Client: An arginine juts from a helix of my target, a Fur family nickel uptake regulator from Actinomycetes, right beside a tyrosine. What does this site want from a minibinder?

The target: METRPAPEATAEPADGGPSALRRTLHQRGLRMTPQRQLVLDAVRDLGHATPEQICTRVQSAAPAVNITTVYRTLDLLERIGLVRHTHLGHGAPTYSEQEHQHVHLVCHSCGKVTESPTDLMDGLAARLLAESDFVLDPSHVALSGRCRGCRDEEEEQS

My starting design: QQYLDDEEDEEDEEDAELLRRYFYKLLRLIREFANASGGGVGSHYRREHLIYEIQDYYRRFYYIYRDLQQRRRRRRRRRRRQ

A model of the two together, with the target as the first chain:
């Protein structure tokens, strides 16, 4: 019980590797199961996915897994910091790895969504903090604009 | 048979705890939604976020509740046949 202390228990980013999942679960007295690993792997492989998309991916390897098991597992993984969900529009939330977050660029002409890394916002975040004392959450940012295709079409028309 | 009933009892207790946690989360979200009903821009963004969170936790609640009820019905039928 008073064994070697967990080295950086709460400060460590839970980046989702197999050994990180095992270590984090072990620290909480939880067991690694094949279903839990399959769900985490599906989140990684899909990058950004709804529980239904994750369930479909997991079922290709373990057909007996149902949507309820996926929700239970995503809840667990989110509570231990390995995944996070976001609501970027209507419908079910999308899940991604905690450290794999994106800014969404939405074309208001055609609706195309492009994902960019959150460090795109680093300069803006620094200015917001310095000038407005506001901490930006870049994982909850969607930027509206026009994609190249729509701009090219409008330039041809004008 | 008996080991199946024991495992289902443990699942029922875990699901009941999860349902309680989701229920109180939903109550908090609904209260926050009501408190955010002012007309300002900040209130609009907060309300939209809360709607999606409420929908998400309601869906989680529904799926867990459904599975719990189905397990209870199946276990009750098995016990009556014995």
């Amino acid at each position: 019980m008073e064994t070697r202390p967990a080295p950086e228990a709460t400060a460590e980013p839970a980046d989702g590797g197999p050994s990180a999942l095992r270590r984090t679960l072990h620290q909480r007295g939880l067991r690694m199961t094949p279903q839990r690993q399959l769900v985490l792997d599906a989140v990684r492989d899909l990058g950004h996915a709804t529980p239904e998309q994750i369930c479909t991916r997991v079922q290709s390897a373990a057909p007996a897994v149902n949507i309820t098991t996926v929700y239970r597992t995503l809840d667990l993984l989110e509570r231990i910091g390995l995944v996070r969900h976001t609501h970027l529009g209507h419908g079910a939330p999308t899940y991604s790895e905690q450290e794999h977050q994106h800014v969404h660029l939405v074309c208001h002409s055609c609706g195309k969504v492009t994902e960019s890394p959150t460090d795109l916002m680093d300069g803006l975040a620094a200015r917001l903090l310095a000038e407005s004392d506001f901490v930006l959450d870049p994982s909850h940012v969607a930027l509206s604009g026009r994609c190249r295709g729509c701009r090219d079409e409008e330039e041809e028309q004008s | 048979q008996q080991y199946l009933d024991d495992e289902e009892d443990e699942e029922d207790e875990e699901d009941a705890e999860l349902l309680r946690r989701y229920f109180y989360k939903l109550l908090r979200l609904i209260r926050e939604f009501a408190n955010a009903s002012g007309g300002g821009v900040g209130s609009h963004y907060r309300r939209e976020h809360l709607i999606y969170e409420i929908q998400d936790y309601y869906r989680r609640f529904y799926y867990i509740y459904r599975d719990l009820q189905q397990r209870r019905r199946r276990r009750r039928r098995r016990r009556r046949r014995q």

Consultant: Structures and outcomes here are all model predictions, not measurements. That arginine, Arg72, forms a salt bridge with Asp15 on the binder's first helix. From the second helix, Arg60 pairs with target Asp75 and Glu78, while Tyr52 and Asp56 rest against target loop residues His87 and Pro93, respectively.

Client: What does Tyr63Val do to the binder?

Consultant: Computed binding goes up, making this mutant the incumbent, the design that further substitutions build on. On the second helix, tyrosine leans against target Tyr71, whereas valine only grazes target Ile67 and Thr68. Binder His49 also gains contact with target His87. A smaller side chain may let the helix settle more comfortably.

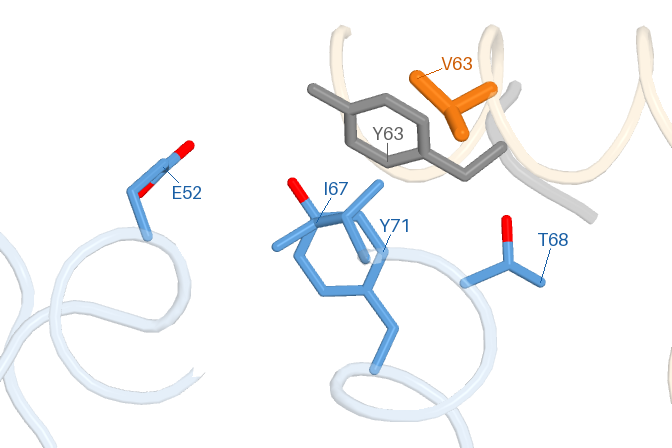
Tyr63Val, with the old side chain gray, the new one orange, and target Glu52, Ile67, Thr68 and Tyr71 blue. Dashes in these pictures mark polar contacts in a single prediction; the text goes by what most predictions agree on, which may be fewer bonds.

Client: And Ala34Arg, on the first helix?

Consultant: Predicted binding is about the same, so the incumbent stays. Neither side chain keeps hold of the target, and the added charge apparently finds no partner.

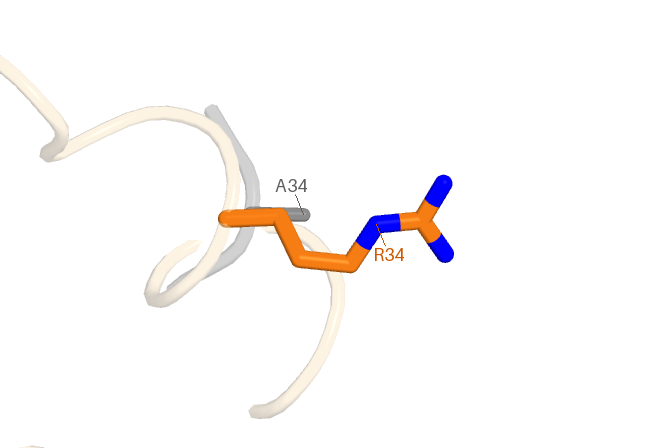
Ala34Arg, with no target residue near enough to draw.

Client: How about Leu18Asn + Val63Ile?

Consultant: This mutant is a poorer predicted binder and is dropped. Binder Leu18 lies against target Arg72 and Asp75, which the polar asparagine hardly reaches. Isoleucine meets target Thr68 and Tyr71, and the binder shifts. Lost nonpolar contact at 18 or added bulk at 63 could be responsible.

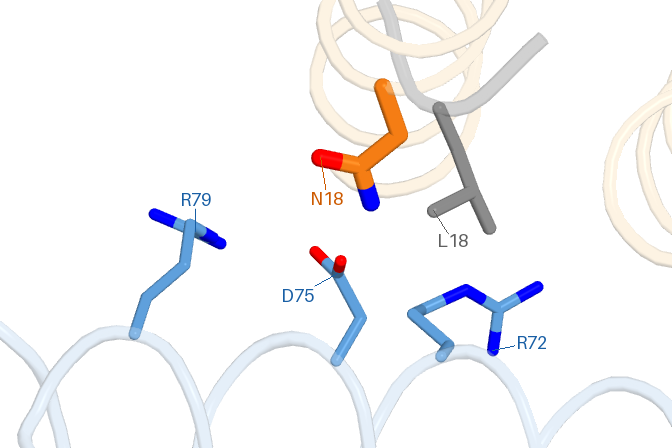
Leu18Asn beside target Arg72, Asp75 and Arg79.

Client: What comes of Tyr45Ala + Arg59Glu?

Consultant: The pair is predicted to boost binding, and both substitutions carry forward. Position 45 has no lasting target contact either way. Further along the second helix, Arg59 gives up a salt bridge with target Glu52, and glutamate gains no steady partner. The contacts don't explain this improvement.

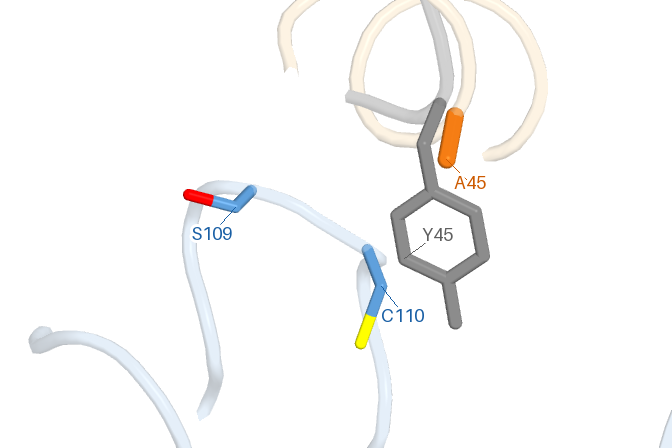
Tyr45Ala with target Ser109 and Cys110.

Client: What about His49Tyr?

Consultant: It underperforms in silico, so histidine stays. Either ring sits against target His87, and the mutant even adds a salt bridge from binder Glu11 to target Arg72. Perhaps the larger ring suits that loop less well, but the contacts show no clear cause.

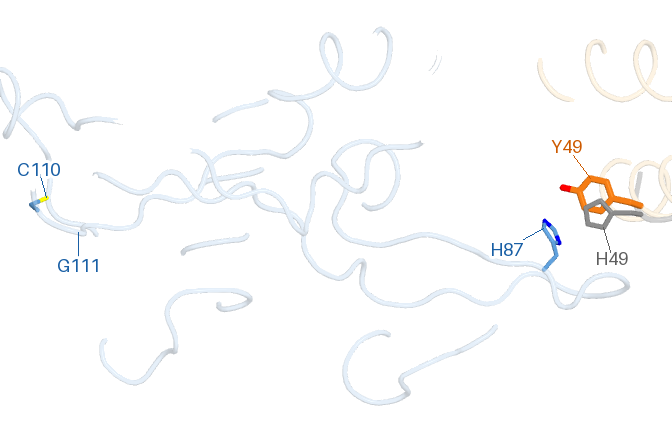
His49Tyr near target His87, Cys110 and Gly111.

Client: And Glu11Gln + Gln70Arg?

Consultant: Computed binding goes down sharply, and the incumbent stands. Binder residue 11 only brushes target Arg72 before and after, while 70 stays unengaged. The binder repositions: its Ile64 and Asp67 gain contact with Arg72, but its Glu10 and Glu14 lose salt bridges to target Arg31 and Arg36. Neither substitution can be blamed alone.

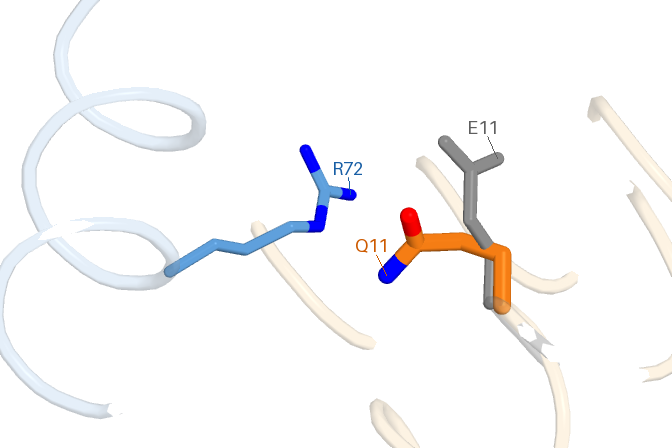
Glu11Gln beside target Arg72.

Client: How does Leu18Ile + Arg46His fare?

Consultant: It is a far poorer predicted binder and is set aside. Isoleucine keeps leucine's contact with target Asp75 but loses Arg72, and the binder moves. Position 46 has no steady partner in either form. Since the asparagine mutant also falls short, leucine's shape may matter at 18, though neither mutant isolates it.

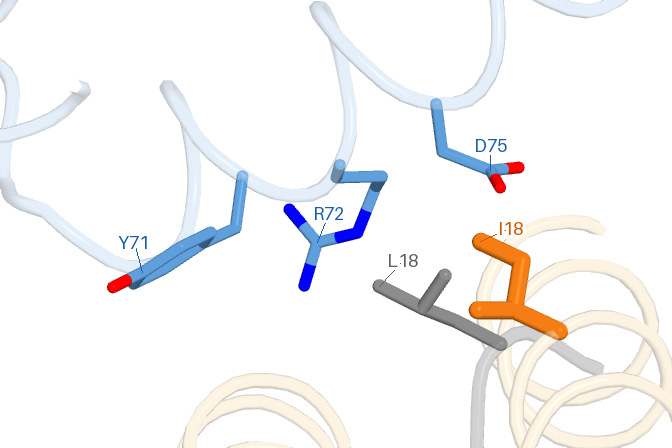
Leu18Ile with target Tyr71, Arg72 and Asp75.

Client: What happens with Glu11Ser + Arg21Pro?

Consultant: They are predicted to weaken binding severely, so neither is kept. In the incumbent, Glu11 skims target Arg72, and Arg21 bridges to target Asp75 while lying against the like-charged Arg79. The mutant cannot be placed reliably. Proline lacks the backbone hydrogen a helix relies on, so it plausibly disrupts the first helix besides removing that bridge.

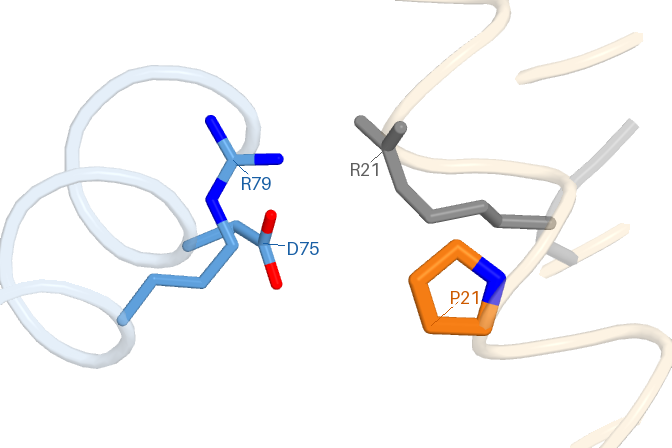
Arg21Pro near target Asp75 and Arg79.

Client: And Ile64Met + Arg71Val, on the second helix?

Consultant: This mutant underperforms badly in silico and is discarded. Isoleucine touches target Thr68 and Tyr71, while the more flexible methionine retains only Thr68. Valine removes a positive charge near target Arg72, which ought to ease repulsion, but makes no lasting contact. Binder Glu10 and Glu14 also lose their salt bridges. Any relief seems outweighed.

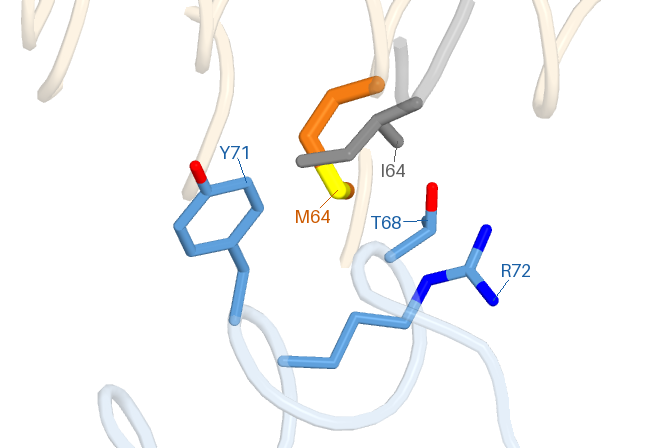
Ile64Met beside target Thr68, Tyr71 and Arg72.

Client: What of Glu11Gln + Asp56Val?

Consultant: This is a better predicted binder and becomes the incumbent. Aspartate touches target Pro93, whereas valine spans Pro93 and His85, rings that plausibly favor a nonpolar neighbor. Glutamine now rests against target Arg72. The binder shifts, its Tyr22 and Glu53 gaining hydrogen bonds to target Asp75 and His85, respectively. Its Glu10 and Glu14 bridges vanish here too, so they appear dispensable. Valine is the tempting explanation, but it isn't tested alone.

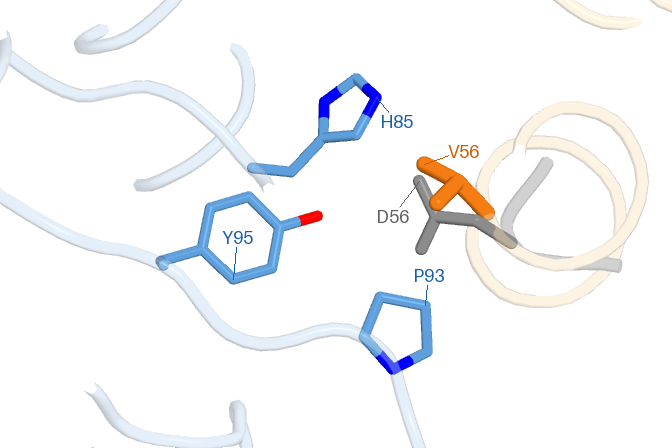
Asp56Val with target His85, Pro93 and Tyr95.

Client: How about Gln55Ile + Asp67Leu?

Consultant: Computed binding goes down steeply, and the incumbent holds. Binder Gln55 contacts target Pro93, and binder Asp67 touches target Thr68 while pairing with Arg72. The mutant has no dependable bound arrangement. Leucine cannot replace that salt bridge, a likely cost, although the change at 55 may contribute.

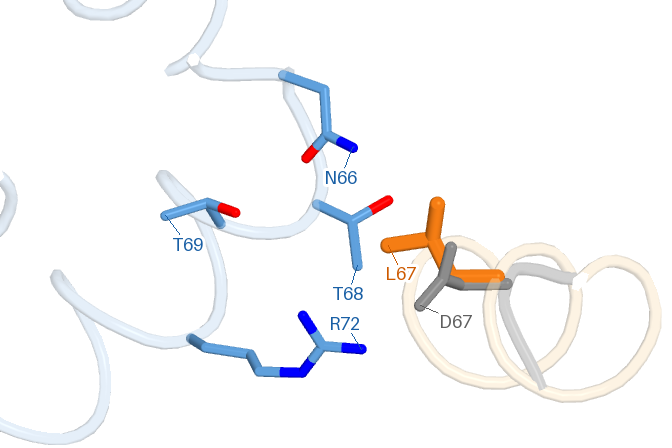
Asp67Leu overlaid on the earlier pose, with target Asn66, Thr68, Thr69 and Arg72.

Client: What does Arg46Leu do alone?

Consultant: It leaves computed binding essentially unchanged and is not adopted. Neither residue engages the target steadily, so the charge at this second-helix position seems unimportant.

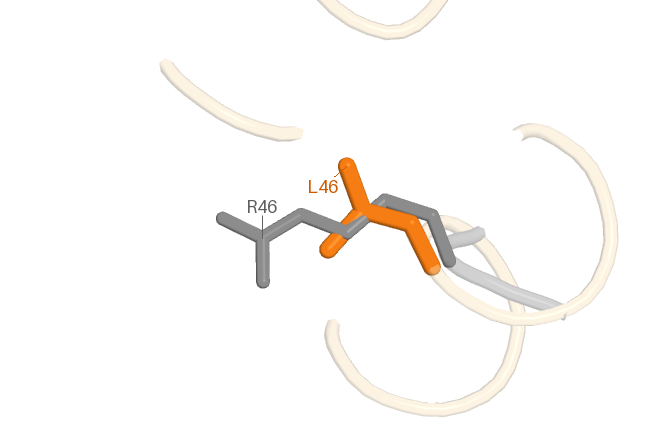
Arg46Leu, with no target residue within drawing range.

Client: And Asp15Leu + Glu59Tyr?

Consultant: The pair is predicted to diminish binding greatly and is rejected. Binder Asp15 pairs with target Arg72, while binder Glu59 lightly touches target Tyr71, Ala92 and Pro93. No trustworthy placement emerges for the mutant. Losing an acidic partner for Arg72, crowding in a bulky ring, or both could account for that.

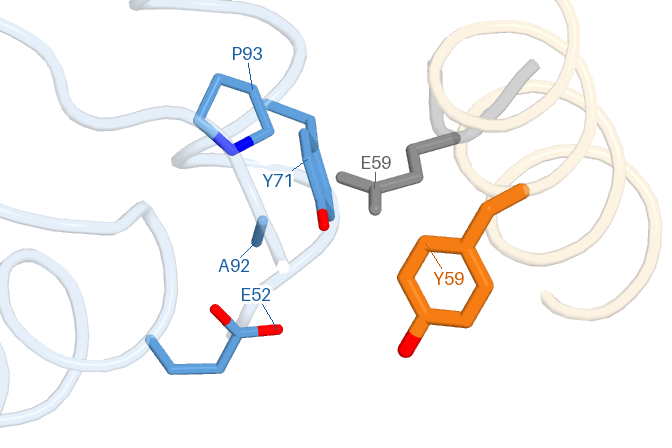
Glu59Tyr near target Glu52, Tyr71, Ala92 and Pro93.

Client: How does Gln55Trp + Val56Leu compare?

Consultant: It is a much poorer predicted binder, so glutamine and valine remain. Both of those contact target Pro93, and neither replacement does: tryptophan finds no stable partner, and leucine keeps only target His85. This patch may favor compact side chains over sheer hydrophobic bulk.

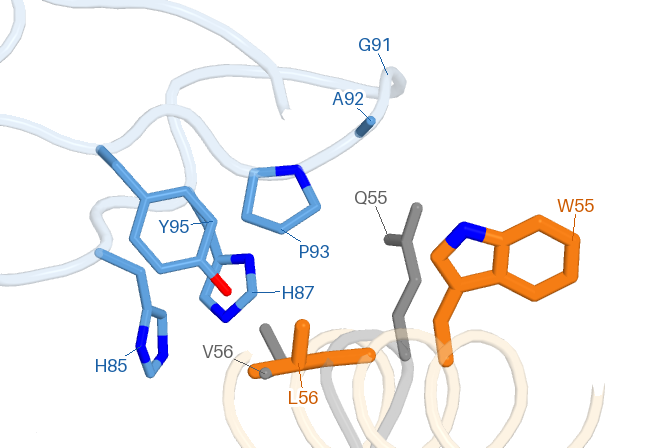
Gln55Trp + Val56Leu with target His85, His87, Pro93 and Tyr95.

Client: What about Tyr22Leu + Tyr52Leu?

Consultant: This mutant outperforms the incumbent in silico and replaces it. At 22, a hydrogen bond to target Asp75 gives way to a glancing touch. At 52, leucine keeps contact with target His87 but loses the hydrogen bond to the Gly89 backbone. Meanwhile binder Glu53 gains a hydrogen bond to His87, and binder Tyr57 and Arg60 settle against target His85 and Tyr71, respectively. Trimming the rings may let other residues fit more closely.

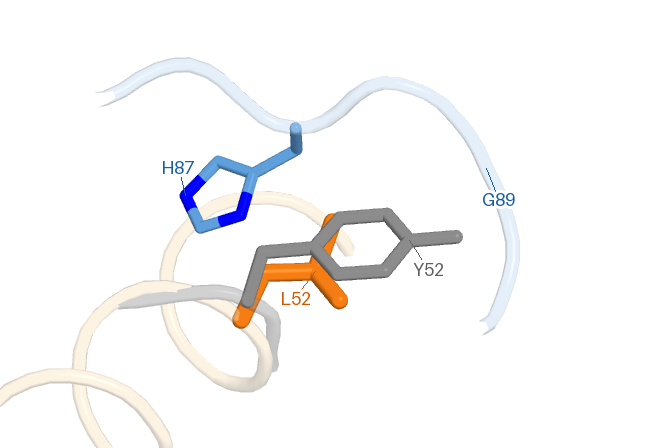
Tyr52Leu beside target His87 and Gly89.

Client: And Val41Ala + Arg46Leu?

Consultant: Predicted binding hardly moves, and the incumbent stays. Binder position 41, in a loop, and position 46 lack steady target contacts before and after.

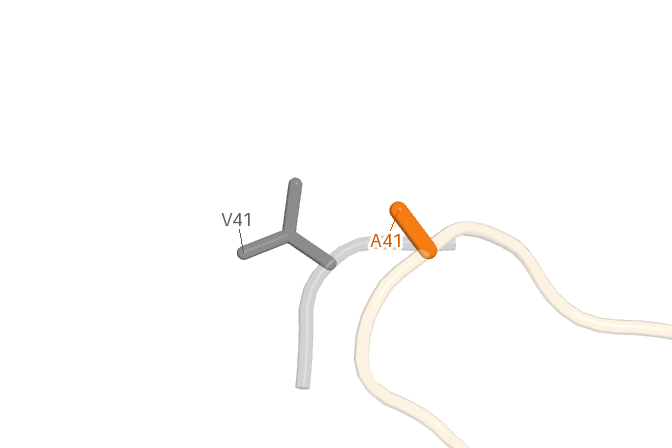
Val41Ala, with no target residue close enough to show.

Client: What does Arg46Leu + Glu48Gln give?

Consultant: The mutant roughly ties in silico and is not kept. Unlike arginine, leucine just reaches target His108, apparently too lightly to matter, and binder position 48 remains unengaged.

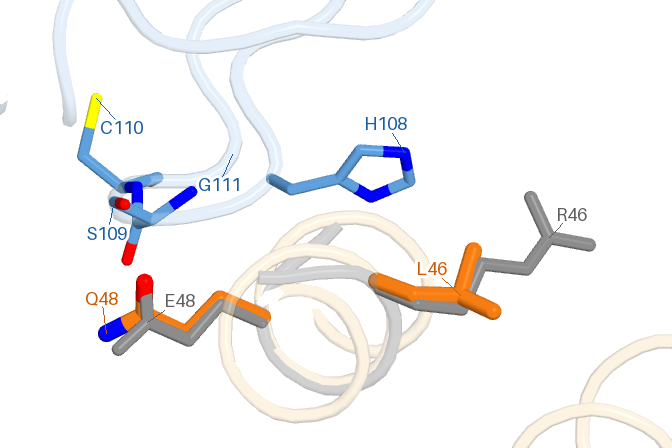
Arg46Leu + Glu48Gln with target His108, Ser109, Cys110 and Gly111.

Client: Which design is best overall?

Consultant: The one carrying Glu11Gln + Tyr22Leu + Tyr45Ala + Tyr52Leu + Asp56Val + Arg59Glu + Tyr63Val. It is a far better predicted binder than the start, with a confidently modelled interface.

Its sequence: QQYLDDEEDEQDEEDAELLRRLFYKLLRLIREFANASGGGVGSHARREHLILEIQVYYERFYVIYRDLQQRRRRRRRRRRRQ

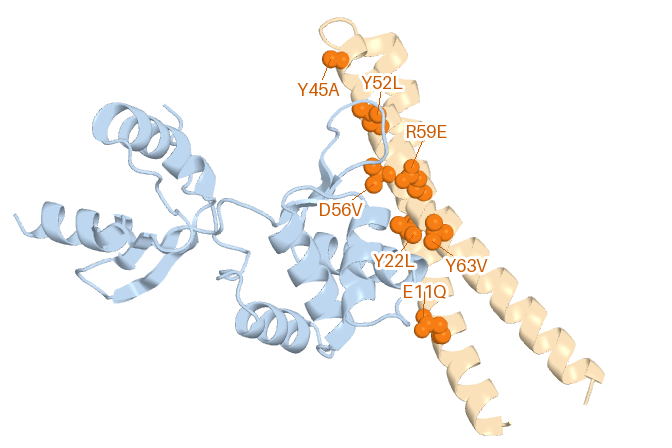
The final complex, with the target pale blue, the binder pale orange, and side chains that differ from the start as orange spheres.

Client: So what does this target want?

Consultant: The predictions favor complementary charges along the target's helix: acidic binder residues at 15 and 67 for target Arg72, and binder Arg60 to pair with target Asp75 and Glu78 and hydrogen-bond to Tyr95. Around these, the binder's small Val63 fits against target Thr68 and Tyr71, its Glu59 against Tyr71, and its Ile64 against Arg72.

At the target's His85, His87 and Pro93 patch, they favor modest nonpolar side chains, binder Leu52 and Val56, with Glu53 hydrogen-bonding to both histidines and Tyr57 resting against His85.

They disfavor tyrosine at binder positions 49 and 63. With less certainty, because the substitutions come in pairs, they also argue against removing the acids at 15 and 67, replacing Leu18 or Ile64, enlarging 55 and 56, or putting proline in the first helix. The changes tried at 34, 41, 46 and 48 offer little, so effort is better spent on the face that meets the target.